# Reading an Antibody Interface on a DUF3861 Family Protein

The target is a DUF3861 family protein from Flavobacteriales, and the sequence used here may be only one domain of it. The binder is an antibody Fv made of two chains, VH and VL. Residues are numbered sequentially along each chain, so the numbers may differ from standard antibody schemes.

Target sequence: MGKKSNKYKLSLELIELIRPDNSEYLPIVIEFDNHDNIFKIIERMKKRNRFKTEQQSVEFAIGLKLFSEVMLKNKDNPLFE

Starting design: VH: EVQLEQSGAELMKPGASVKISCKATGYDDTSSPMEWIKQRPGHSLEWIGEIIPLVSAIYYNEKVKGKVTFTADASSNTAYMQLSSLTSEDSAVYYCAREEVDNYYWGQGTTLTVSS VL: DIELTQSPATLSVTPGDSVSLSCRASQSVDDWLHWYQQKSHESPRLLIKYATTRSSGIPSRFSGSGSGTDFTLSINSVETEDFGVYFCQQTGSLPITFGGGTKLDIK

Structure prediction before any mutation:
Amino acid sequence: MGKKSNKYKLSLELIELIRPDNSEYLPIVIEFDNHDNIFKIIERMKKRNRFKTEQQSVEFAIGLKLFSEVMLKNKDNPLFE
Amino acid sequence: EVQLEQSGAELMKPGASVKISCKATGYDDTSSPMEWIKQRPGHSLEWIGEIIPLVSAIYYNEKVKGKVTFTADASSNTAYMQLSSLTSEDSAVYYCAREEVDNYYWGQGTTLTVSS
Amino acid sequence: DIELTQSPATLSVTPGDSVSLSCRASQSVDDWLHWYQQKSHESPRLLIKYATTRSSGIPSRFSGSGSGTDFTLSINSVETEDFGVYFCQQTGSLPITFGGGTKLDIK
């Protein structure tokens, strides 16, 4: 029972805005758990080769796992009806 | 513990259509692909294709082009495979399987018999 | 499509023997090769994932080796419960494909 989840770090950093403003946006760094080996899922998605670019496969895989884990941990949240 | 429960055996006439269901219980991560596999006696296992229920992302084996349609109901964690224009070559055991990185779960199989 | 060629087609052994089953891919699948056992009238059971990693609950007498195009499933000291068909599966390229199987008969 003790073994639960893989641990990950993800950072998001703004490179350029379409409409620049006077605000400064610090990088967002999150640490999160996921029950899957996301790197293997990324490789699987690349091998499926269903997107125009490999980068889109990576983006899709990461987004899918982030979304699904939040949904799984929050099943009774009305947002996920 | 994930379990995949398939609908029961089907006896069909040529030219008909049939819909086989696969319900997942014990784990509701609908971001994992649901795979469909055909097994005929004396033949290799044949991958039919997959669906990711959460987003309805579907991939068909080219060999089943026009024969098979996948659907899914993420809210009930159930995937469906419809076979159309049945022939005797469609007689087989059909499995659903859930592909996960660390695990691969198989349903009990659904026997389809197509006879005149 | 990537063809998986398994050999031998049939293998008859006495309990206690050690055996090796071969699976060859027509082109590289890296380590995206998996081994299954299927007994009569049952669904397949995953034994080895990613060429070398035993699936949960699989006895240590089963082991896998290889990468790329040449893969081996080894069973050390076969038991009577091990008879059945063994097949390999690749998931490294679509379409997903399976080997033709090796039938393990226990004498």

Every structure and outcome below is computed by a structure prediction model; nothing has been tested at the bench.

In the starting model, the binder covers a strongly basic, partly greasy face of the target. VH Glu35, Glu50 and Glu99 form salt bridges with target Arg48, and Glu99 also reaches target Arg44. VH Ile52, Leu54 and Val55 cover a nonpolar patch that includes target Leu64, Phe67 and Met71. VL contributes Asp30, paired with target Lys47, and Trp32, which lies over target Glu43, Arg44 and Lys47. One awkward spot is VH Glu100, which sits near target Asp36, a like charge.

Each candidate below changes the running best, which at first is the starting design.

## 1. VH S31L

VH Ser31, in CDR-H1, touches target Leu64 and hydrogen-bonds to target Lys65 and Ser68. What happens when mutation S31L replaces this small polar residue with a larger, greasy one?

Result: The modelled interface deteriorates sharply, and the running best stays as it is. The model finds no placement of the candidate that it trusts, so no new contacts can be read. A likely reason is that leucine cannot make serine's side-chain hydrogen bonds and needs more room.

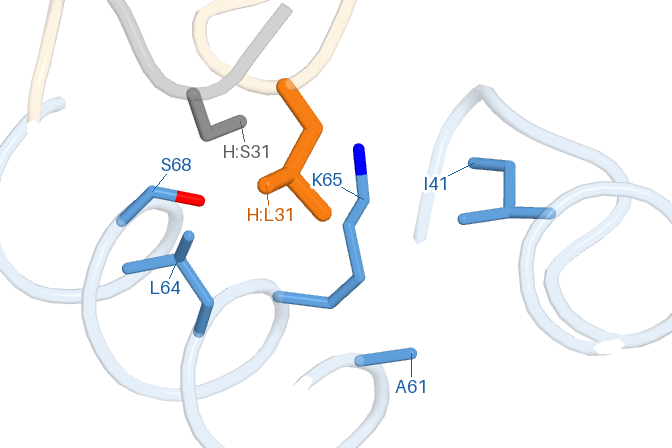
Close-up of VH S31L, with the old side chain gray, the new one orange and target residues Ile41, Ala61, Leu64, Lys65 and Ser68 blue. Dashes in these pictures mark polar contacts in a single prediction; some don't hold up in repeat predictions, and the text doesn't count them.

## 2. VH Y59I

VH Tyr59, in CDR-H2, rests against target Arg50 at the edge of the site. Does mutation Y59I, which swaps an aromatic ring for a branched aliphatic chain, matter here?

Result: The candidate is about as likely to bind as the running best, by the model, and is not carried forward. Ile59 touches target Arg48 as well as Arg50, and VH Glu50 gains a salt bridge with Arg50. Apparently the aromatic ring is not essential, since an aliphatic side chain can also cover this edge.

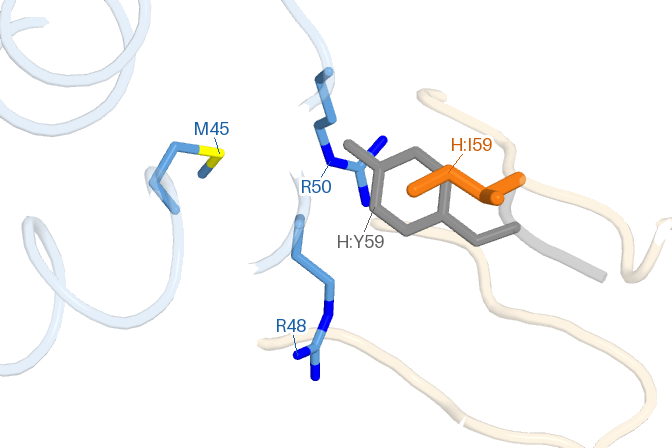
Close-up of VH Y59I with target residues Met45, Arg48 and Arg50.

## 3. VL T91D

VL Thr91, in CDR-L3, only grazes target Lys47 and Arg48. Does mutation T91D, which places a negative charge beside these basic residues, help?

Result: The modelled interface holds level, and the running best is unchanged. Asp91 still makes only glancing contact, now with target Arg44 too, and forms no salt bridge. VL Tyr50 gains a hydrogen bond to Arg44, while VH Asp29 loses its bond to target His35 and VH Pro33 loses its contact with Arg44. Opposite charge nearby seems to add little without a firm pairing.

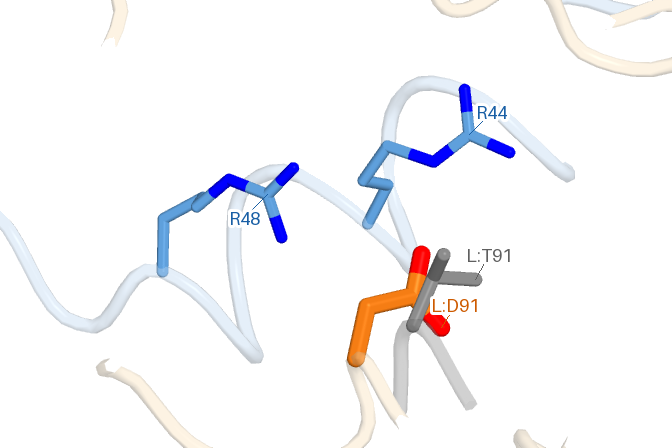
Close-up of VL T91D with target residues Arg44 and Arg48.

## 4. VL L94V

VL Leu94, in CDR-L3, lies against target Arg48. Mutation L94V keeps the side chain nonpolar but shortens it. Is the lost length noticed?

Result: Hardly at all: predicted binding is about the same, and the running best stays. Val94 keeps the contact with Arg48. The two side chains are alike in character, which probably explains the small effect.

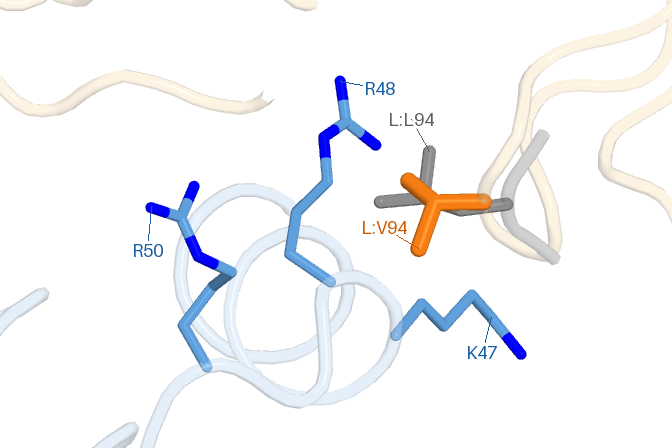
Close-up of VL L94V with target residues Lys47, Arg48 and Arg50.

## 5. VH Y27E

VH Tyr27, in CDR-H1, touches target His35 and hydrogen-bonds to it. Mutation Y27E removes the ring and adds a negative charge. Can another contact make up for the loss?

Result: The candidate comes out roughly even with the running best in the model, and is not adopted. Glu27 leaves His35 and forms a salt bridge with target Lys3. One plausible reading is that the new charge pairing offsets the lost histidine contact.

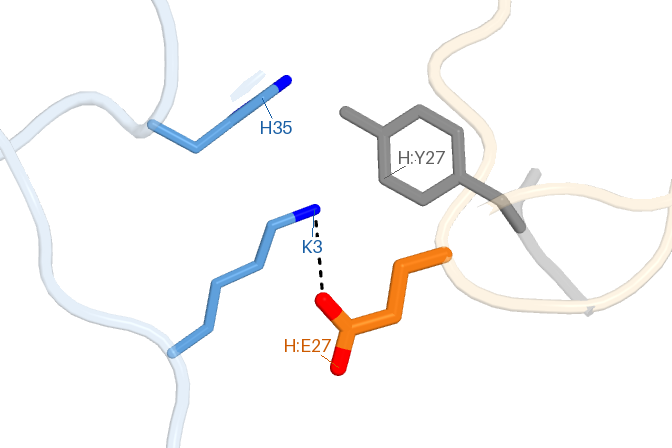
Close-up of VH Y27E with target residues Lys3 and His35.

## 6. VH V55L

VH Val55, in CDR-H2, sits against target Leu64 in the nonpolar patch. Does the longer side chain of mutation V55L cover more of it to good effect?

Result: The candidate is less likely to bind, by the model, and the running best stays. Leu55 does reach further, touching target Phe60 as well as Leu64. Elsewhere, however, VH Glu35 loses its salt bridge with Arg48, and VL Asp30 and Asp31 come near target Glu43, a like charge. The extra bulk may disturb the fit around it, so more greasy contact is not automatically a gain.

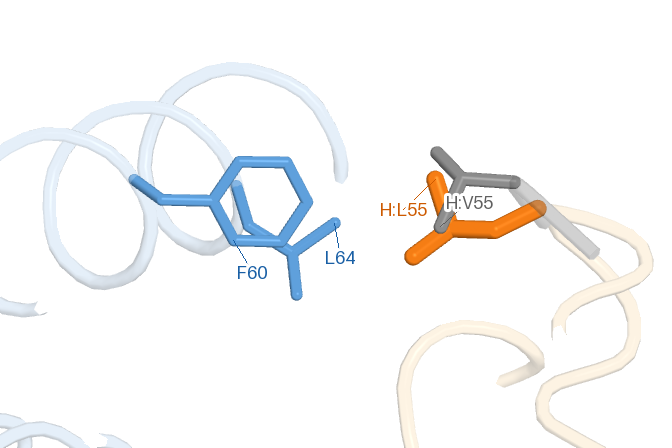
Close-up of VH V55L with target residues Phe60 and Leu64.

## 7. VL P95V

VL Pro95, in CDR-L3, has no steady contact with the target. Mutation P95V exchanges a rigid residue for an ordinary branched one. Can a position that does not touch the target matter?

Result: The modelled interface improves, and this candidate becomes the running best. Val95 has no steady contact either, but its surroundings change. VL Ile96 now rests on target Arg48 while Leu94 loses its firm contact there; VH Glu50 gains a salt bridge with Arg50, and VH Glu99 loses the one with Arg44. These mixed changes do not clearly explain the gain.

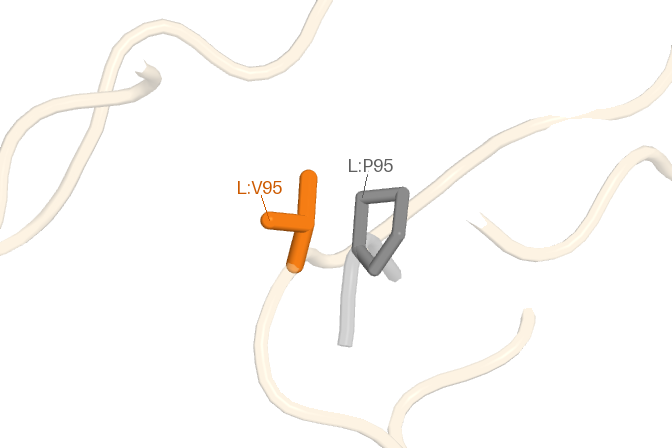
Close-up of VL P95V, with no target residue close enough to be drawn.

## 8. VL I96Q

In the running best, which now carries VL P95V, VL Ile96 of CDR-L3 lies against target Arg48. Can mutation I96Q, similar in reach but polar, take its place?

Result: Predicted binding falls far below that of the running best, which is kept. Gln96 only brushes target Arg44. VL Leu94 returns to Arg48 and VH Glu99 regains its salt bridge with Arg44, yet VH Pro33 loses contact with Arg44 and VL Trp32 loses a hydrogen bond to Glu43. Glutamine is probably a poor substitute for isoleucine's nonpolar surface.

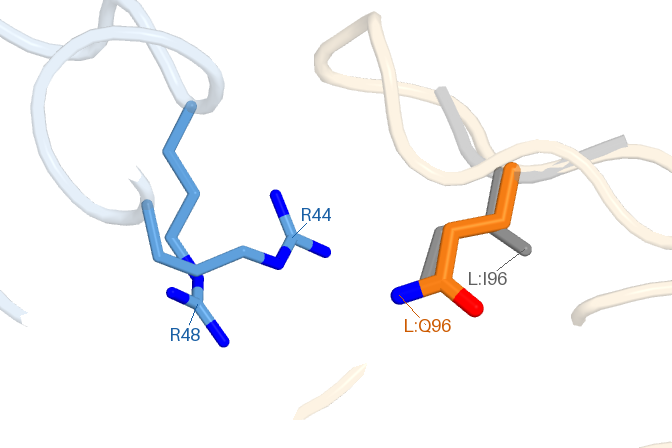
Close-up of VL I96Q with target residues Arg44 and Arg48.

## 9. VH E99R

VH Glu99, in CDR-H3, forms a salt bridge with target Arg48, and its backbone hydrogen-bonds to target Arg44. What does reversing the charge with mutation E99R do?

Result: The candidate is far less likely to bind, by the model, and the running best remains. Arg99 now sits near Arg44, positive beside positive, and the salt bridge with Arg48 is gone. VH Glu50 also loses its salt bridge with Arg50. Charge repulsion is the natural inference.

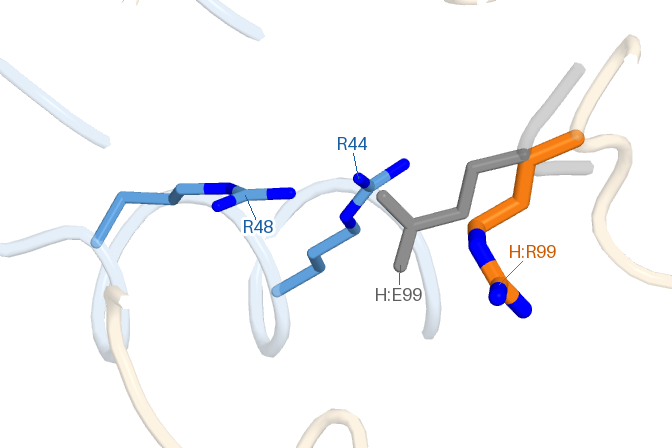
Close-up of VH E99R with target residues Arg44 and Arg48.

## 10. VH E50W

VH Glu50, in CDR-H2, forms salt bridges with target Arg48 and Arg50. Could the broad aromatic surface brought by mutation E50W replace that charge?

Result: The modelled interface deteriorates badly, so the running best stays. The model gives no trustworthy placement, and the contacts of Trp50 cannot be described. Tryptophan carries no negative charge to pair with the two arginines, which is probably a large part of the problem.

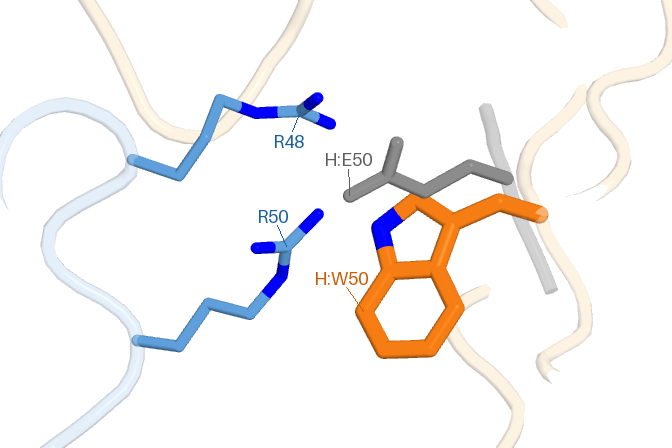
Close-up of VH E50W with target residues Arg48 and Arg50.

## 11. VH S31A

VH Ser31 returns, this time in the running best, where it touches target Leu64 and hydrogen-bonds to target Lys65. Mutation S31A stays small but removes the hydroxyl group. Is small size enough?

Result: Not according to the model, which expects weaker binding; the running best is kept. Ala31 still touches Leu64 but loses the hydrogen bond to Lys65. VH Asp28 gains a salt bridge with target Lys75, while VL Trp32 loses its bond to Glu43. Together with S31L, this suggests that the polar group matters.

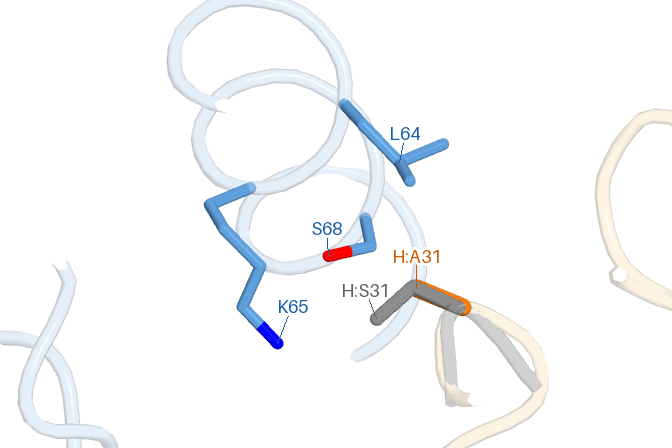
Close-up of VH S31A with target residues Leu64, Lys65 and Ser68.

## 12. VH D28N

VH Asp28, in CDR-H1, makes only slight contact with target Leu72. Does mutation D28N, which removes the charge but nearly keeps the shape, have any effect?

Result: The model sees no real difference, and the running best stands. Asn28 makes the same slight contact with Leu72. A charge without a steady partner probably contributes little here.

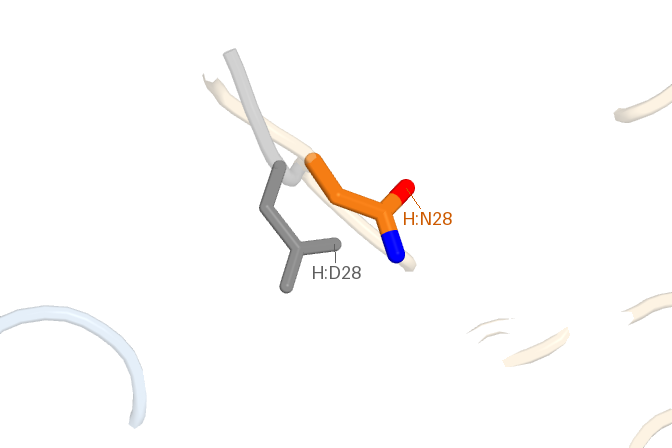
Close-up of VH D28N, with no target residue close enough to be drawn.

## 13. VL W32K

VL Trp32, in CDR-L1, spreads over target Glu43, Arg44 and Lys47 and hydrogen-bonds to Glu43. Lysine could in principle pair with Glu43. Is mutation W32K a fair exchange?

Result: The candidate is much less likely to bind, by the model, and is set aside. No reliable placement emerges, so any pairing with Glu43 remains unseen. The likely cost is the loss of a broad aromatic surface, along with a positive charge added near Arg44 and Lys47.

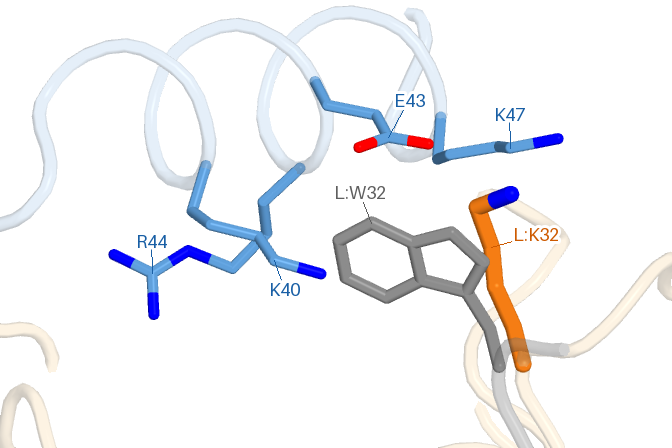
VL W32K laid onto the earlier design's pose, with target residues Lys40, Glu43, Arg44 and Lys47.

## 14. VL S93T

VL Ser93, in CDR-L3, just reaches target Lys47 and Arg48. Mutation S93T keeps the hydroxyl and adds a methyl group. Is so small a change harmless?

Result: The modelled interface worsens, and the running best is retained. The backbone of Thr93 gains a hydrogen bond to target Arg44, and VH Glu99 regains its salt bridge there. Against this, VL Ile96 leaves Arg48, VH Pro33 leaves Arg44 and VL Trp32 loses its bond to Glu43. The added bulk may shift the loop, though the contacts do not settle it.

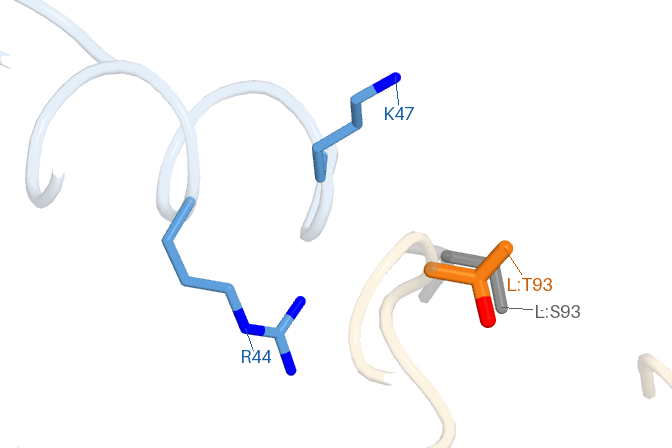
Close-up of VL S93T with target residues Arg44 and Lys47.

## 15. VH P33F

VH Pro33, in CDR-H1, rests against target Arg44. Does the large aromatic ring of mutation P33F improve on this compact residue?

Result: Predicted binding drops steeply, and the running best stays. Phe33 touches target Met45 instead of Arg44. VH Glu99 regains its salt bridge with Arg44, but VL Trp32 loses its bond to Glu43. Phenylalanine is probably too bulky for this spot.

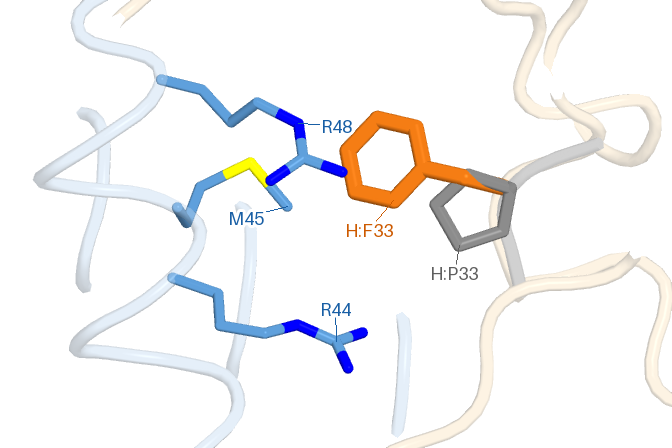
Close-up of VH P33F with target residues Arg44, Met45 and Arg48.

## 16. VL L94S

Since P95V, VL Leu94 only skims target Lys47, Arg48, Asn49 and Arg50. Mutation L94S makes the residue small and polar. What follows from giving up the greasy side chain?

Result: The modelled interface improves, and the candidate becomes the running best. Ser94 lies against Arg48, and its backbone forms hydrogen bonds with the backbone of Lys47 and with Arg50. The backbone of VL Thr91 gains one to Arg48. A smaller side chain may let the loop sit closer to the target.

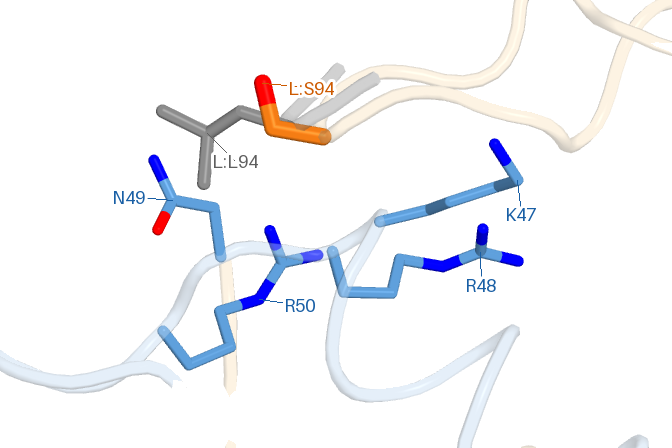
Close-up of VL L94S with target residues Lys47, Arg48, Asn49 and Arg50.

## The final design

The overall best is the starting design with two VL mutations, P95V and L94S. The model ranks it far above the start and is confident in its predicted interface.

Final design: VH: EVQLEQSGAELMKPGASVKISCKATGYDDTSSPMEWIKQRPGHSLEWIGEIIPLVSAIYYNEKVKGKVTFTADASSNTAYMQLSSLTSEDSAVYYCAREEVDNYYWGQGTTLTVSS VL: DIELTQSPATLSVTPGDSVSLSCRASQSVDDWLHWYQQKSHESPRLLIKYATTRSSGIPSRFSGSGSGTDFTLSINSVETEDFGVYFCQQTGSSVITFGGGTKLDIK

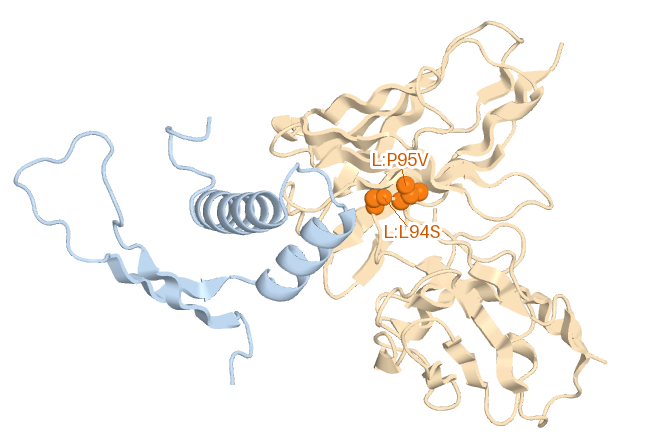
The whole final complex, with the target pale blue, the binder pale orange and the side chains that differ from the start shown as orange spheres.

## What this target wants from a binder

The predictions favor negative charge facing the target's basic residues. VH Glu50 and Glu99 meet Arg48, with Arg50 and Arg44 close by, and neither tryptophan at 50 nor arginine at 99 is tolerated. Charge needs a real partner, though: aspartate at VL 91 brings no gain, and removing the charge at VH 28 costs nothing visible.

VH position 31 favors a small side chain that can hydrogen-bond, since both alanine and leucine do worse. Beside it, VH 33 favors compact proline over phenylalanine. In the nonpolar patch around target Leu64, valine at VH 55 is preferred to the longer leucine. VL 32 appears to need its broad aromatic surface, and VL 96 a nonpolar side chain against Arg48.

The CDR-L3 loop is sensitive to small changes. Valine at 95 helps without touching the target, for reasons the contacts leave open, while threonine at 93 hurts. At 94, serine helps once Val95 is present; valine made no difference before that, and serine was not tried without Val95. VH 27 and 59 tolerate the single replacements tried.

The main things to avoid are added positive charge near Arg44 and Lys47, and extra bulk where the fit is already close.